# Mutating a nanobody against a HigA family antidote protein

The nanobody covers a largely helical surface of a HigA family addiction module antidote protein from unclassified Acidobacteriota. The patch mixes hydrophobic, polar and charged side chains and includes a short loop between helices. All structures and outcomes described here come from prediction and may not reflect real binding.

Target, possibly one domain of the protein: MAKAVTDPIHPGEILLEEFLKTYTPPVSQTDAADRLGWTFVRLNQFVNGKRAVTAANAIALGELTGTSPEFWMNLQVRHDLRMAQRNRERRGVPKVRSLVKKRPAPAQVVR

Starting nanobody: QVQLQESGGGLVQAGGSLRLSCAASGNISGIKSMGWYRQAPGKEREFVASISRRGITDYADSVKGRFTISRDNAKNTVYLQMNSLKPEDTAVYYCAVSKRPLTHYEPDDAYWGQGTQVTVSS

Folding the sequences together gives this model.
């Protein structure tokens, strides 16, 4: 049987654990929500993994944290893809028949 | 108590490539983010690229599509592959590592390398 992979980290957990909690003093969720122009509930849902990064909120999150919007979108993409992969494995979804023929393994130069 | 060893700088013609490396040693167990900043003569130090322990990257707009950051967690080493170099990329490049995410603003809690000169001639 395949070894279980740890749950992917939601972008909201990154905001909470890597950004808000790491300041001295820590930035409260209330303060972060106020800066974002969000309700506390909206921010709390995000940090608890109940809301996704969208293009619009990725821009706001980037401005808040001093990161690119792509940083937040990429976190969301990795999370969603990992969740979908796990769901396919759990359900036993058959592999899609490829339009392409098997390719030789690409050569890689690592420096 | 973190030591950083940078390498890979030098002189290159415009359009050329360089690969920077930075190996971290010492008390590195809490390091979550590694990256690169650069400082050209007469300018402030600016963000170039960052990579988290999980491989999440960020780039300054000026280098997107040309530079690629990567890391080897087993070696605690971060790499910056710089392609299609322009004279505007001429700067001292500093490795930075931190327990917090590296951002587009200069961090106040990072450990810094000594810097390596990259010079891009036309």
């Amino acid at each position: 049987m395949a070894k279980a992979v740890t749950d992917p980290i939601h972008p909201g957990e990154i905001l909470l654990e890597e950004f808000l909690k790491t300041y001295t003093p820590p930035v409260s969720q209330t303060d972060a929500a106020d800066r974002l122009g969000w309700t506390f509930v909206r921010l709390n849902q995000f940090v608890n993994g109940k809301r996704a990064v969208t293009a619009a909120n990725a821009i706001a999150l980037g401005e808040l944290t001093g990161t690119s919007p792509e940083f937040w979108m990429n976190l969301q993409v990795r999370h969603d893809l990992r969740m979908a992969q796990r769901n396919r494995e759990r359900r036993g979804v058959p592999k899609v028949r490829s339009l392409v023929k098997k390719r030789p393994a690409p050569a890689q130069v690592v420096r | 108590q973190v030591q950083l060893q940078e390498s890979g700088g030098g002189l290159v013609q415009a359009g050329g490539s360089l690969r920077l490396s930075c190996a971290a040693s010492g008390n590195i167990s809490g390091i979550k983010s590694m990256g690169w900043y650069r400082q050209a003569p007469g300018k402030e130090r600016e963000f170039v690229a960052s990579i988290s322990r999980r491989g999440i990257t960020d780039y300054a707009d000026s280098v997107k599509g040309r530079f690629t950051i990567s890391r080897d967690n087993a070696k605690n080493t971060v790499y910056l592959q710089m392609n299609s170099l322009k004279p505007e990329d001429t700067a001292v490049y500093y490795c930075a590592v931190s327990k917090r995410p590296l951002t587009h603003y200069e961090p106040d809690d990072a450990y810094w390398g000594q810097g390596t000169q990259v010079t891009v001639s036309s």

Numbering is sequential along each chain rather than by an antibody scheme. Every mutation is in the nanobody, and each mutant is built on and compared with the incumbent, the best design so far.

## T to E at position 57 and H to L at position 104

The mutant carrying T to E at position 57 and H to L at position 104 is predicted to bind more weakly. In CDR3, L104 keeps the backbone hydrogen bond to target G66 but loses the histidine's packing against T67 and S68. In CDR2, E57 trades a marginal touch on target F71 for contact with R111. The lost loop contacts may matter, but the mutations are not separated.

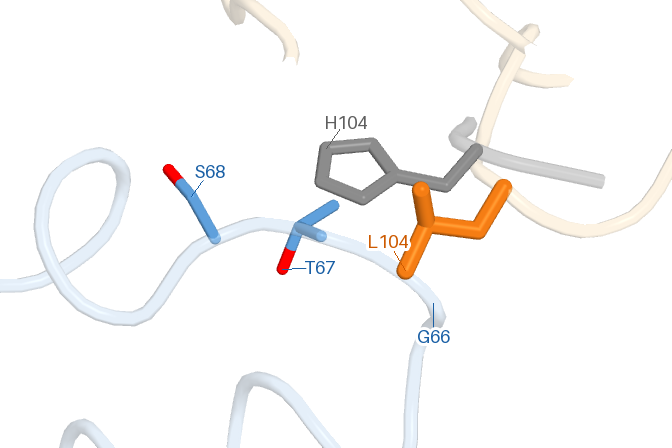
H to L at position 104 beside target G66, T67 and S68, with the old side chain gray, the new one orange and target residues blue. These views use one predicted model apiece and draw its polar contacts as dashes; only those that persist from model to model count as bonds in the text.

## R to F at position 54

Predicted binding is stronger with R to F at position 54, in CDR2. The arginine lies against target I9 and hydrogen-bonds through backbone to R78, whereas phenylalanine packs against I9, I14 and R78. Binder R53 also gains a salt bridge to target E18. An aromatic ring probably suits the nonpolar isoleucines better than a charged group does. This mutant becomes the incumbent.

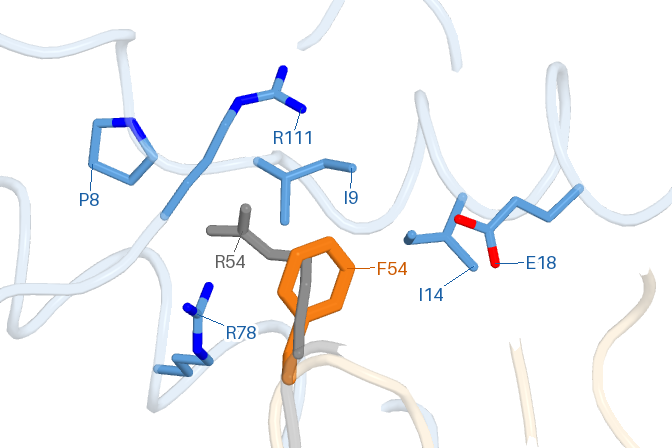
R to F at position 54, with target I9, I14, E18 and R78.

## H to D at position 104

With H to D at position 104, the modelled interface deteriorates sharply. Aspartate retains the backbone bond to target G66 but loses the packing along G66, T67 and S68 and a hydrogen bond to the S68 backbone. Like leucine, it apparently cannot cover this loop as the histidine ring does.

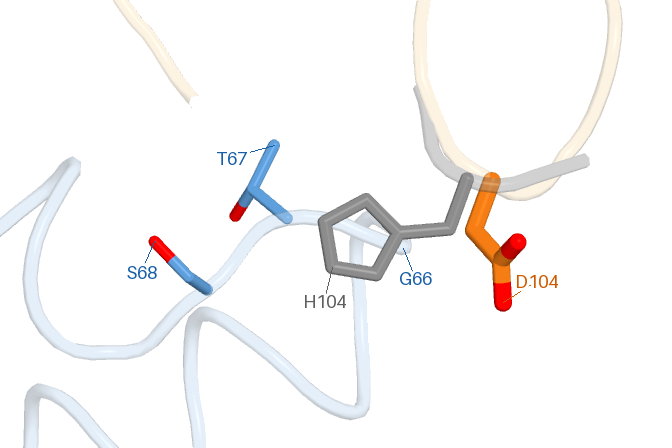
H to D at position 104, with target G66, T67 and S68.

## F to M at position 54

The calculation disfavors F to M at position 54. Methionine has a backbone hydrogen bond to target R78 but none of the ring's packing against I9, I14 and R78. Binder K32 takes over from R53 in pairing with target E18. Hydrophobicity alone seems insufficient here.

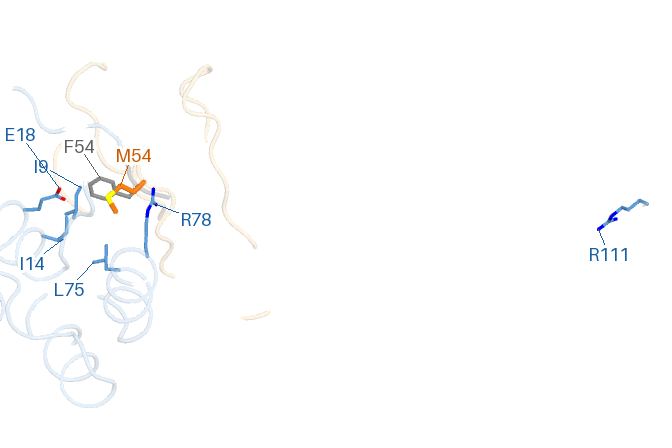
F to M at position 54, with target I9, I14, E18 and R78.

## I to M at position 56

Changing I to M at position 56, in CDR2, gives a poorer predicted binder. Both side chains touch target N74 and L75, but methionine reaches R78 while losing F71, and binder F54 stops packing against R78. Losing the aromatic F71 contact may outweigh the extra reach.

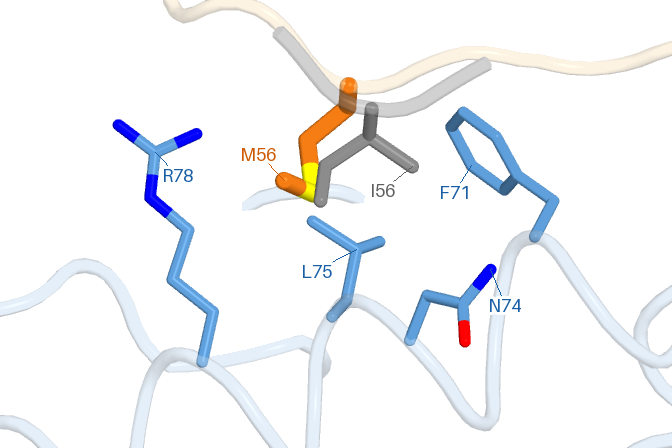
I to M at position 56, with target F71, N74, L75 and R78.

## R to F at position 53 and R to V at position 100

Together, R to F at position 53 and R to V at position 100 make predicted binding much weaker. F53 loses the salt bridge to target E18 and finds no lasting partner. In CDR3, V100 still touches target T22 but loses the arginine's hydrogen bond to it and the contact with Y23. Either loss could contribute.

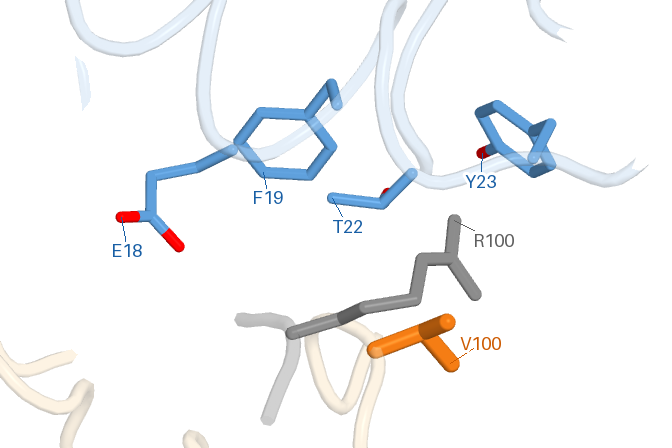
R to V at position 100, with target E18, F19, T22 and Y23.

## R to M at position 100

On its own, R to M at position 100 is strongly disfavored by the calculation. Like valine, methionine touches target T22 without hydrogen-bonding to it or packing against Y23. A long side chain is evidently not enough, which points to a role for arginine's guanidinium group.

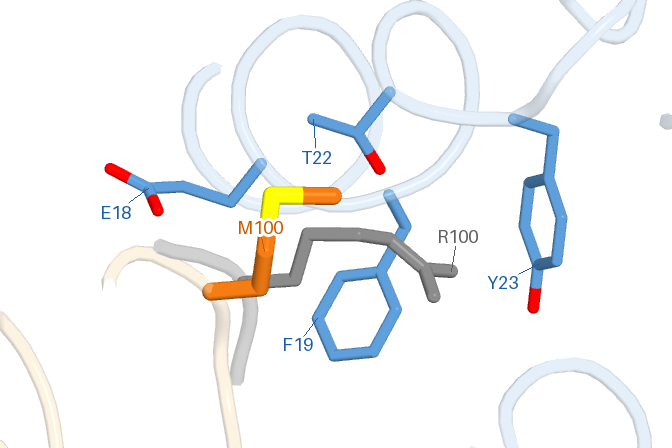
R to M at position 100, with target E18, F19, T22 and Y23.

## K to R at position 32 and I to M at position 56

The modelled interface improves with K to R at position 32 and I to M at position 56. In CDR1, the lysine only rests against target E18, while arginine forms a salt bridge with it and touches T22. M56 now reaches target R78 without giving up F71, N74 or L75. Since methionine alone was disfavored, R32 appears to make the difference, at least in this pairing. Both mutations enter the incumbent.

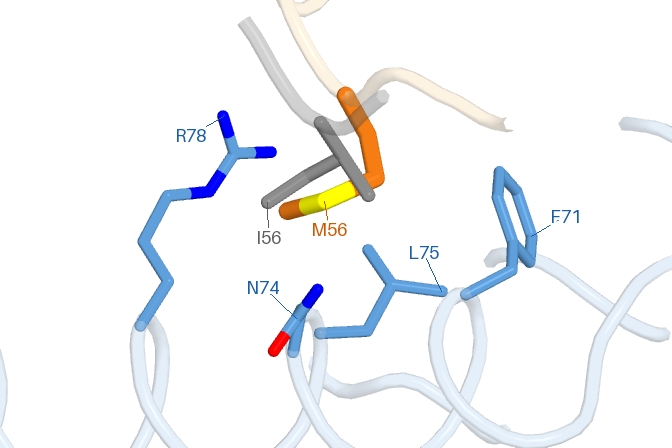
I to M at position 56, with target F71, N74, L75 and R78.

## F to R at position 54

The reversion of F to R at position 54 is predicted to bind more weakly. Arginine touches target I9 and forms a salt bridge with E18, but the ring's packing against I14 and E18 disappears, as does binder R53's salt bridge. Binder D61 also sits near the like-charged target E70. The new ion pair seems merely to replace an existing one.

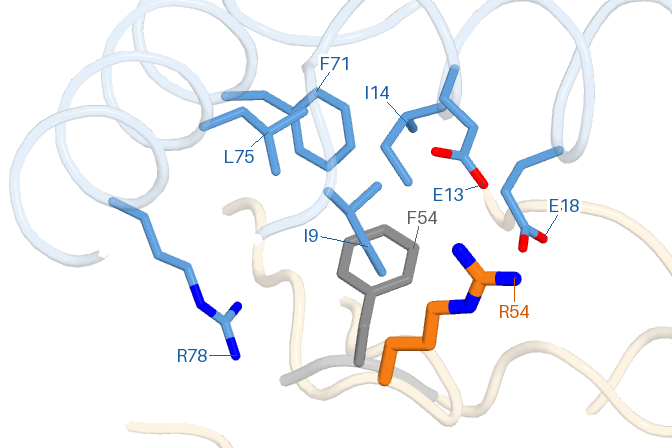
F to R at position 54, with target I9, I14, E18 and R78.

## F to R at position 54 and M to I at position 56

Reverting both F to R at position 54 and M to I at position 56 yields a poorer predicted binder. R54 again touches target I9 in place of I14 and E18, and binder R53 loses its salt bridge. I56 keeps target F71 and L75 but not N74 or R78. Restoring isoleucine does not make up for removing the ring.

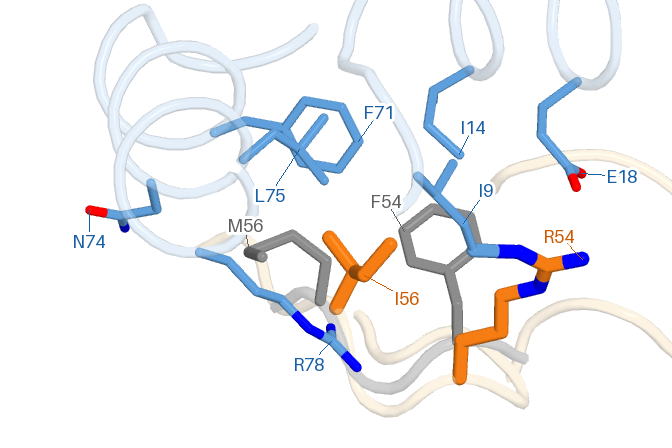
F to R at position 54 and M to I at position 56, with target I14, E18, F71, L75 and R78.

## D to Y at position 58 and P to K at position 101

Predicted binding is far weaker with D to Y at position 58 and P to K at position 101. The nanobody cannot be placed reliably, so its new contacts are unknown. In the incumbent, D58 of CDR2 hydrogen-bonds to target S68 and lies against F71, while P101 of CDR3 rests on E18 and F19. Bulk at the first site or charge at the second could be responsible.

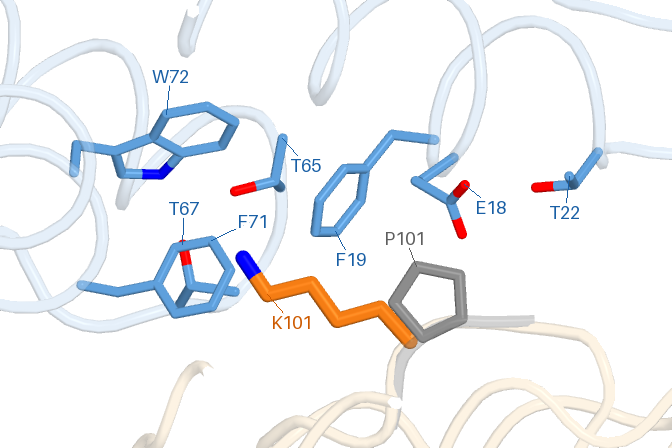
P to K at position 101, laid onto the earlier design's pose, with target E18, F19, T22 and F71.

## M to W at position 56 and P to F at position 101

Combining M to W at position 56 with P to F at position 101 leaves predicted binding about the same. W56 gains target I14 and E18 but releases N74 and R78, while F101 keeps F19 and exchanges E18 for T67 and F71. Binder F54 loses its hold on target I14, E18 and R78, so the larger rings may just redistribute contact. The incumbent stays.

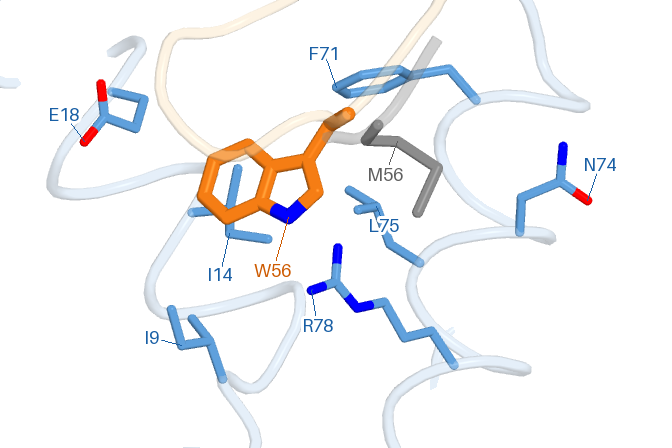
M to W at position 56, with target I14, E18, F71, L75 and R78.

## R to H at position 100 and T to Q at position 103

The calculation strongly disfavors R to H at position 100 with T to Q at position 103. No dependable binding arrangement emerges. The incumbent's R100 hydrogen-bonds to both the side chain and backbone of target T22, and its T103 touches G66. Losing the arginine is a plausible cause, although glutamine's share is unknown.

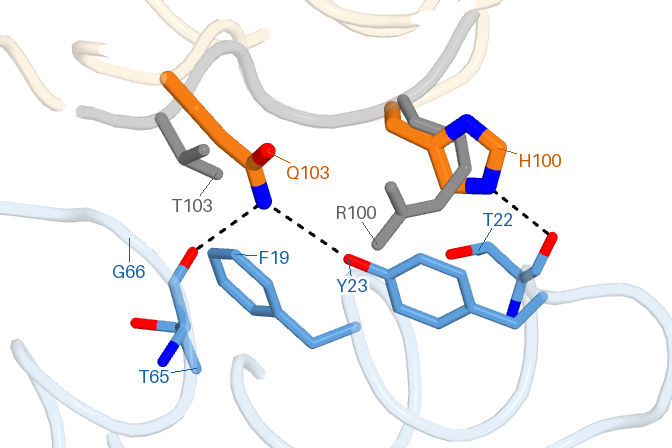
R to H at position 100 and T to Q at position 103, with target T22, Y23, T65 and G66.

## D to V at position 58 and R to H at position 100

A much poorer predicted binder results from D to V at position 58 and R to H at position 100. Its placement is again uncertain. Valine cannot reproduce aspartate's side-chain hydrogen bonding to target S68, and histidine may be too short to engage T22 and Y23. The two effects cannot be separated.

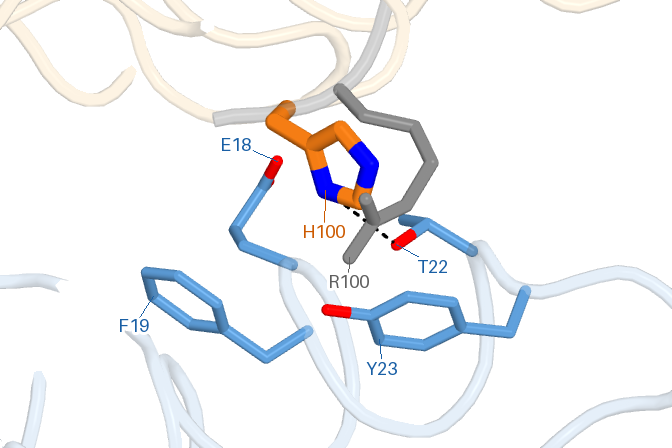
R to H at position 100, with target E18, F19, T22 and Y23.

## F to A at position 54 and Y to W at position 105

The modelled interface deteriorates with F to A at position 54 and Y to W at position 105. Alanine leaves target I14 and E18 and only grazes R78, and binder R53 loses its salt bridge. In CDR3, W105 adds target T65 to the existing G66 contact. The result fits the earlier preference for a ring at 54, though tryptophan is not tested alone.

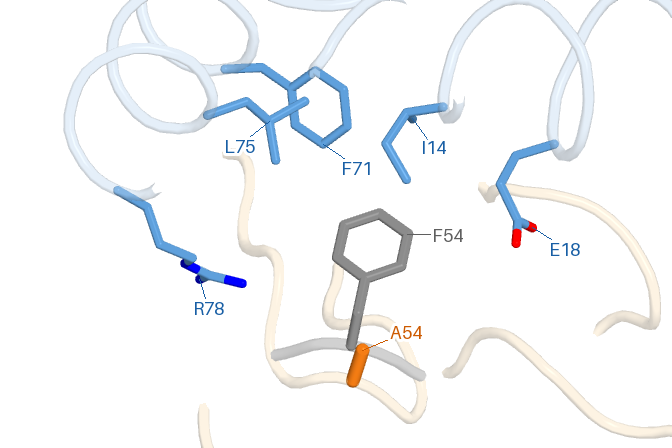
F to A at position 54, with target I14, E18 and R78.

## P to I at position 101 and D to E at position 108

With P to I at position 101 and D to E at position 108, the nanobody is predicted to bind more tightly. Isoleucine touches target E18 and F19 as proline does, and neither acidic residue at 108, in CDR3, makes lasting contact. Binder F54 gains target F71, and binder R100 adds a hydrogen bond to target Y23. The local contacts do not explain the gain, which may reflect a small loop adjustment. Both mutations are carried forward.

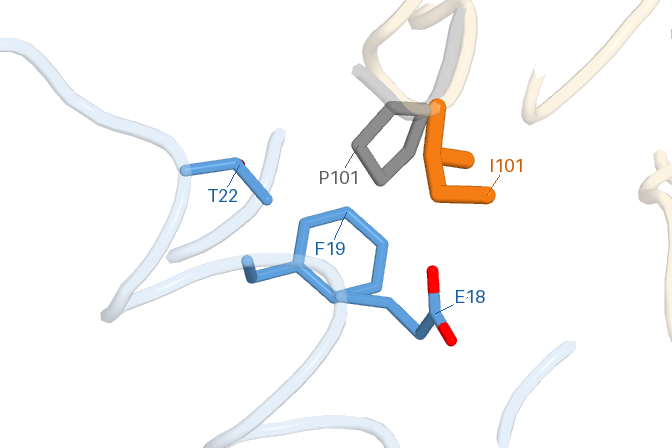
P to I at position 101, with target E18, F19 and T22.

## M to F at position 56 and I to V at position 101

Predicted binding is essentially unchanged by M to F at position 56 and I to V at position 101. F56 exchanges target N74 for I14, and V101 keeps F19 but loses E18. Binder F54 gains target I9 while releasing F71 and L75. Gains and losses seem to balance, and the incumbent is retained.

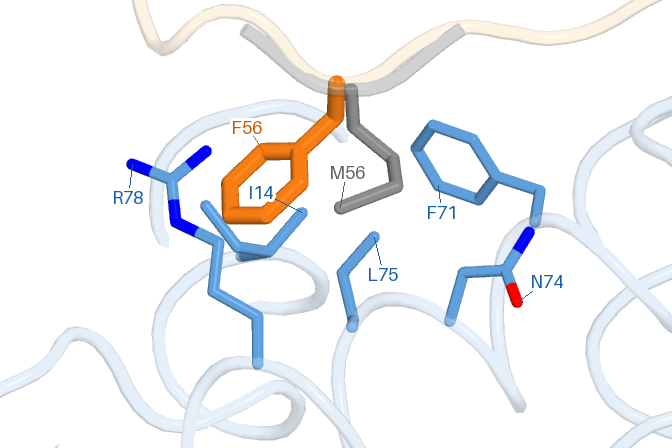
M to F at position 56, with target I14, F71, N74, L75 and R78.

## R to F at position 53 and T to E at position 57

The calculation is roughly indifferent to R to F at position 53 with T to E at position 57. F53 lies against target E18 in place of the salt bridge, and E57 only brushes F71, as threonine does. The R53 ion pair thus appears dispensable here, perhaps because binder R32 also pairs with target E18. Neither mutation is kept.

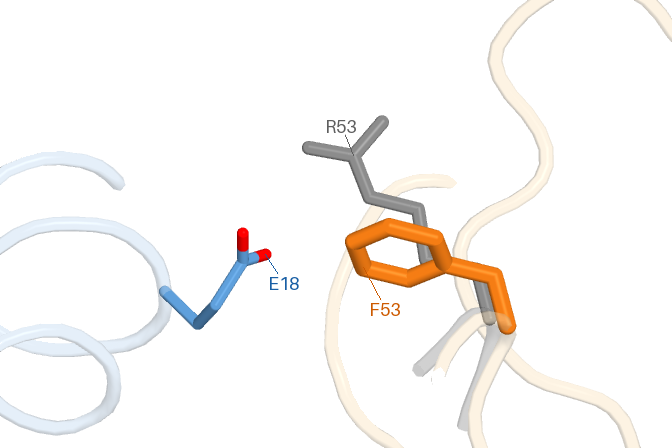
R to F at position 53, with target E18.

## The final design

The best design carries K to R at position 32, R to F at position 54, I to M at position 56, P to I at position 101 and D to E at position 108. It is predicted to bind far more tightly than the starting nanobody, and its interface is modelled with confidence.

Final nanobody: QVQLQESGGGLVQAGGSLRLSCAASGNISGIRSMGWYRQAPGKEREFVASISRFGMTDYADSVKGRFTISRDNAKNTVYLQMNSLKPEDTAVYYCAVSKRILTHYEPEDAYWGQGTQVTVSS

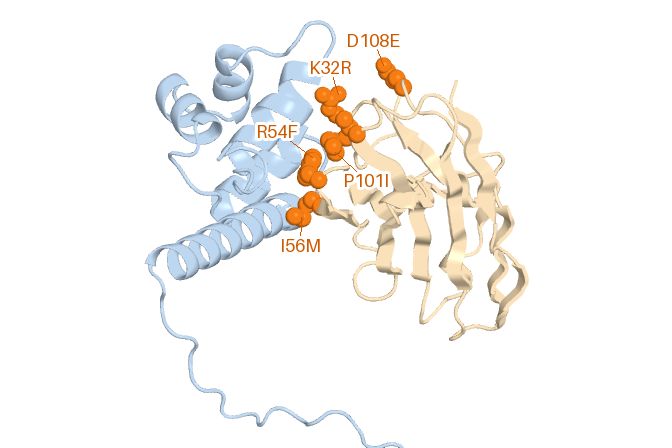
The final complex, with the target pale blue, the binder pale orange and side chains that differ from the start as orange spheres.

## What the target wants from a binder

The predictions favor hydrophobic packing flanked by polar contacts. Binder position 54 does best with phenylalanine, against target I14, E18, F71 and L75. Position 56 accepts methionine, when paired with R32, against target F71, N74, L75 and R78. Position 101 suits a nonpolar side chain on target F19. Aromatic residues at 56 bring no net gain in the combinations tried.

Around this core, the calculation favors arginine at 32 for target E18, arginine at 100 for T22 and Y23, and histidine at 104 along G66 to S68. Aspartate at 58, which hydrogen-bonds to target S68, is worth keeping, although it is only replaced in double mutants. Framework K64 pairs with target E70 but is untested.

The changes to avoid are replacing R100 or H104, removing the ring at 54, and changing 58 to tyrosine or valine or 101 to lysine, with the last three judged only in combination.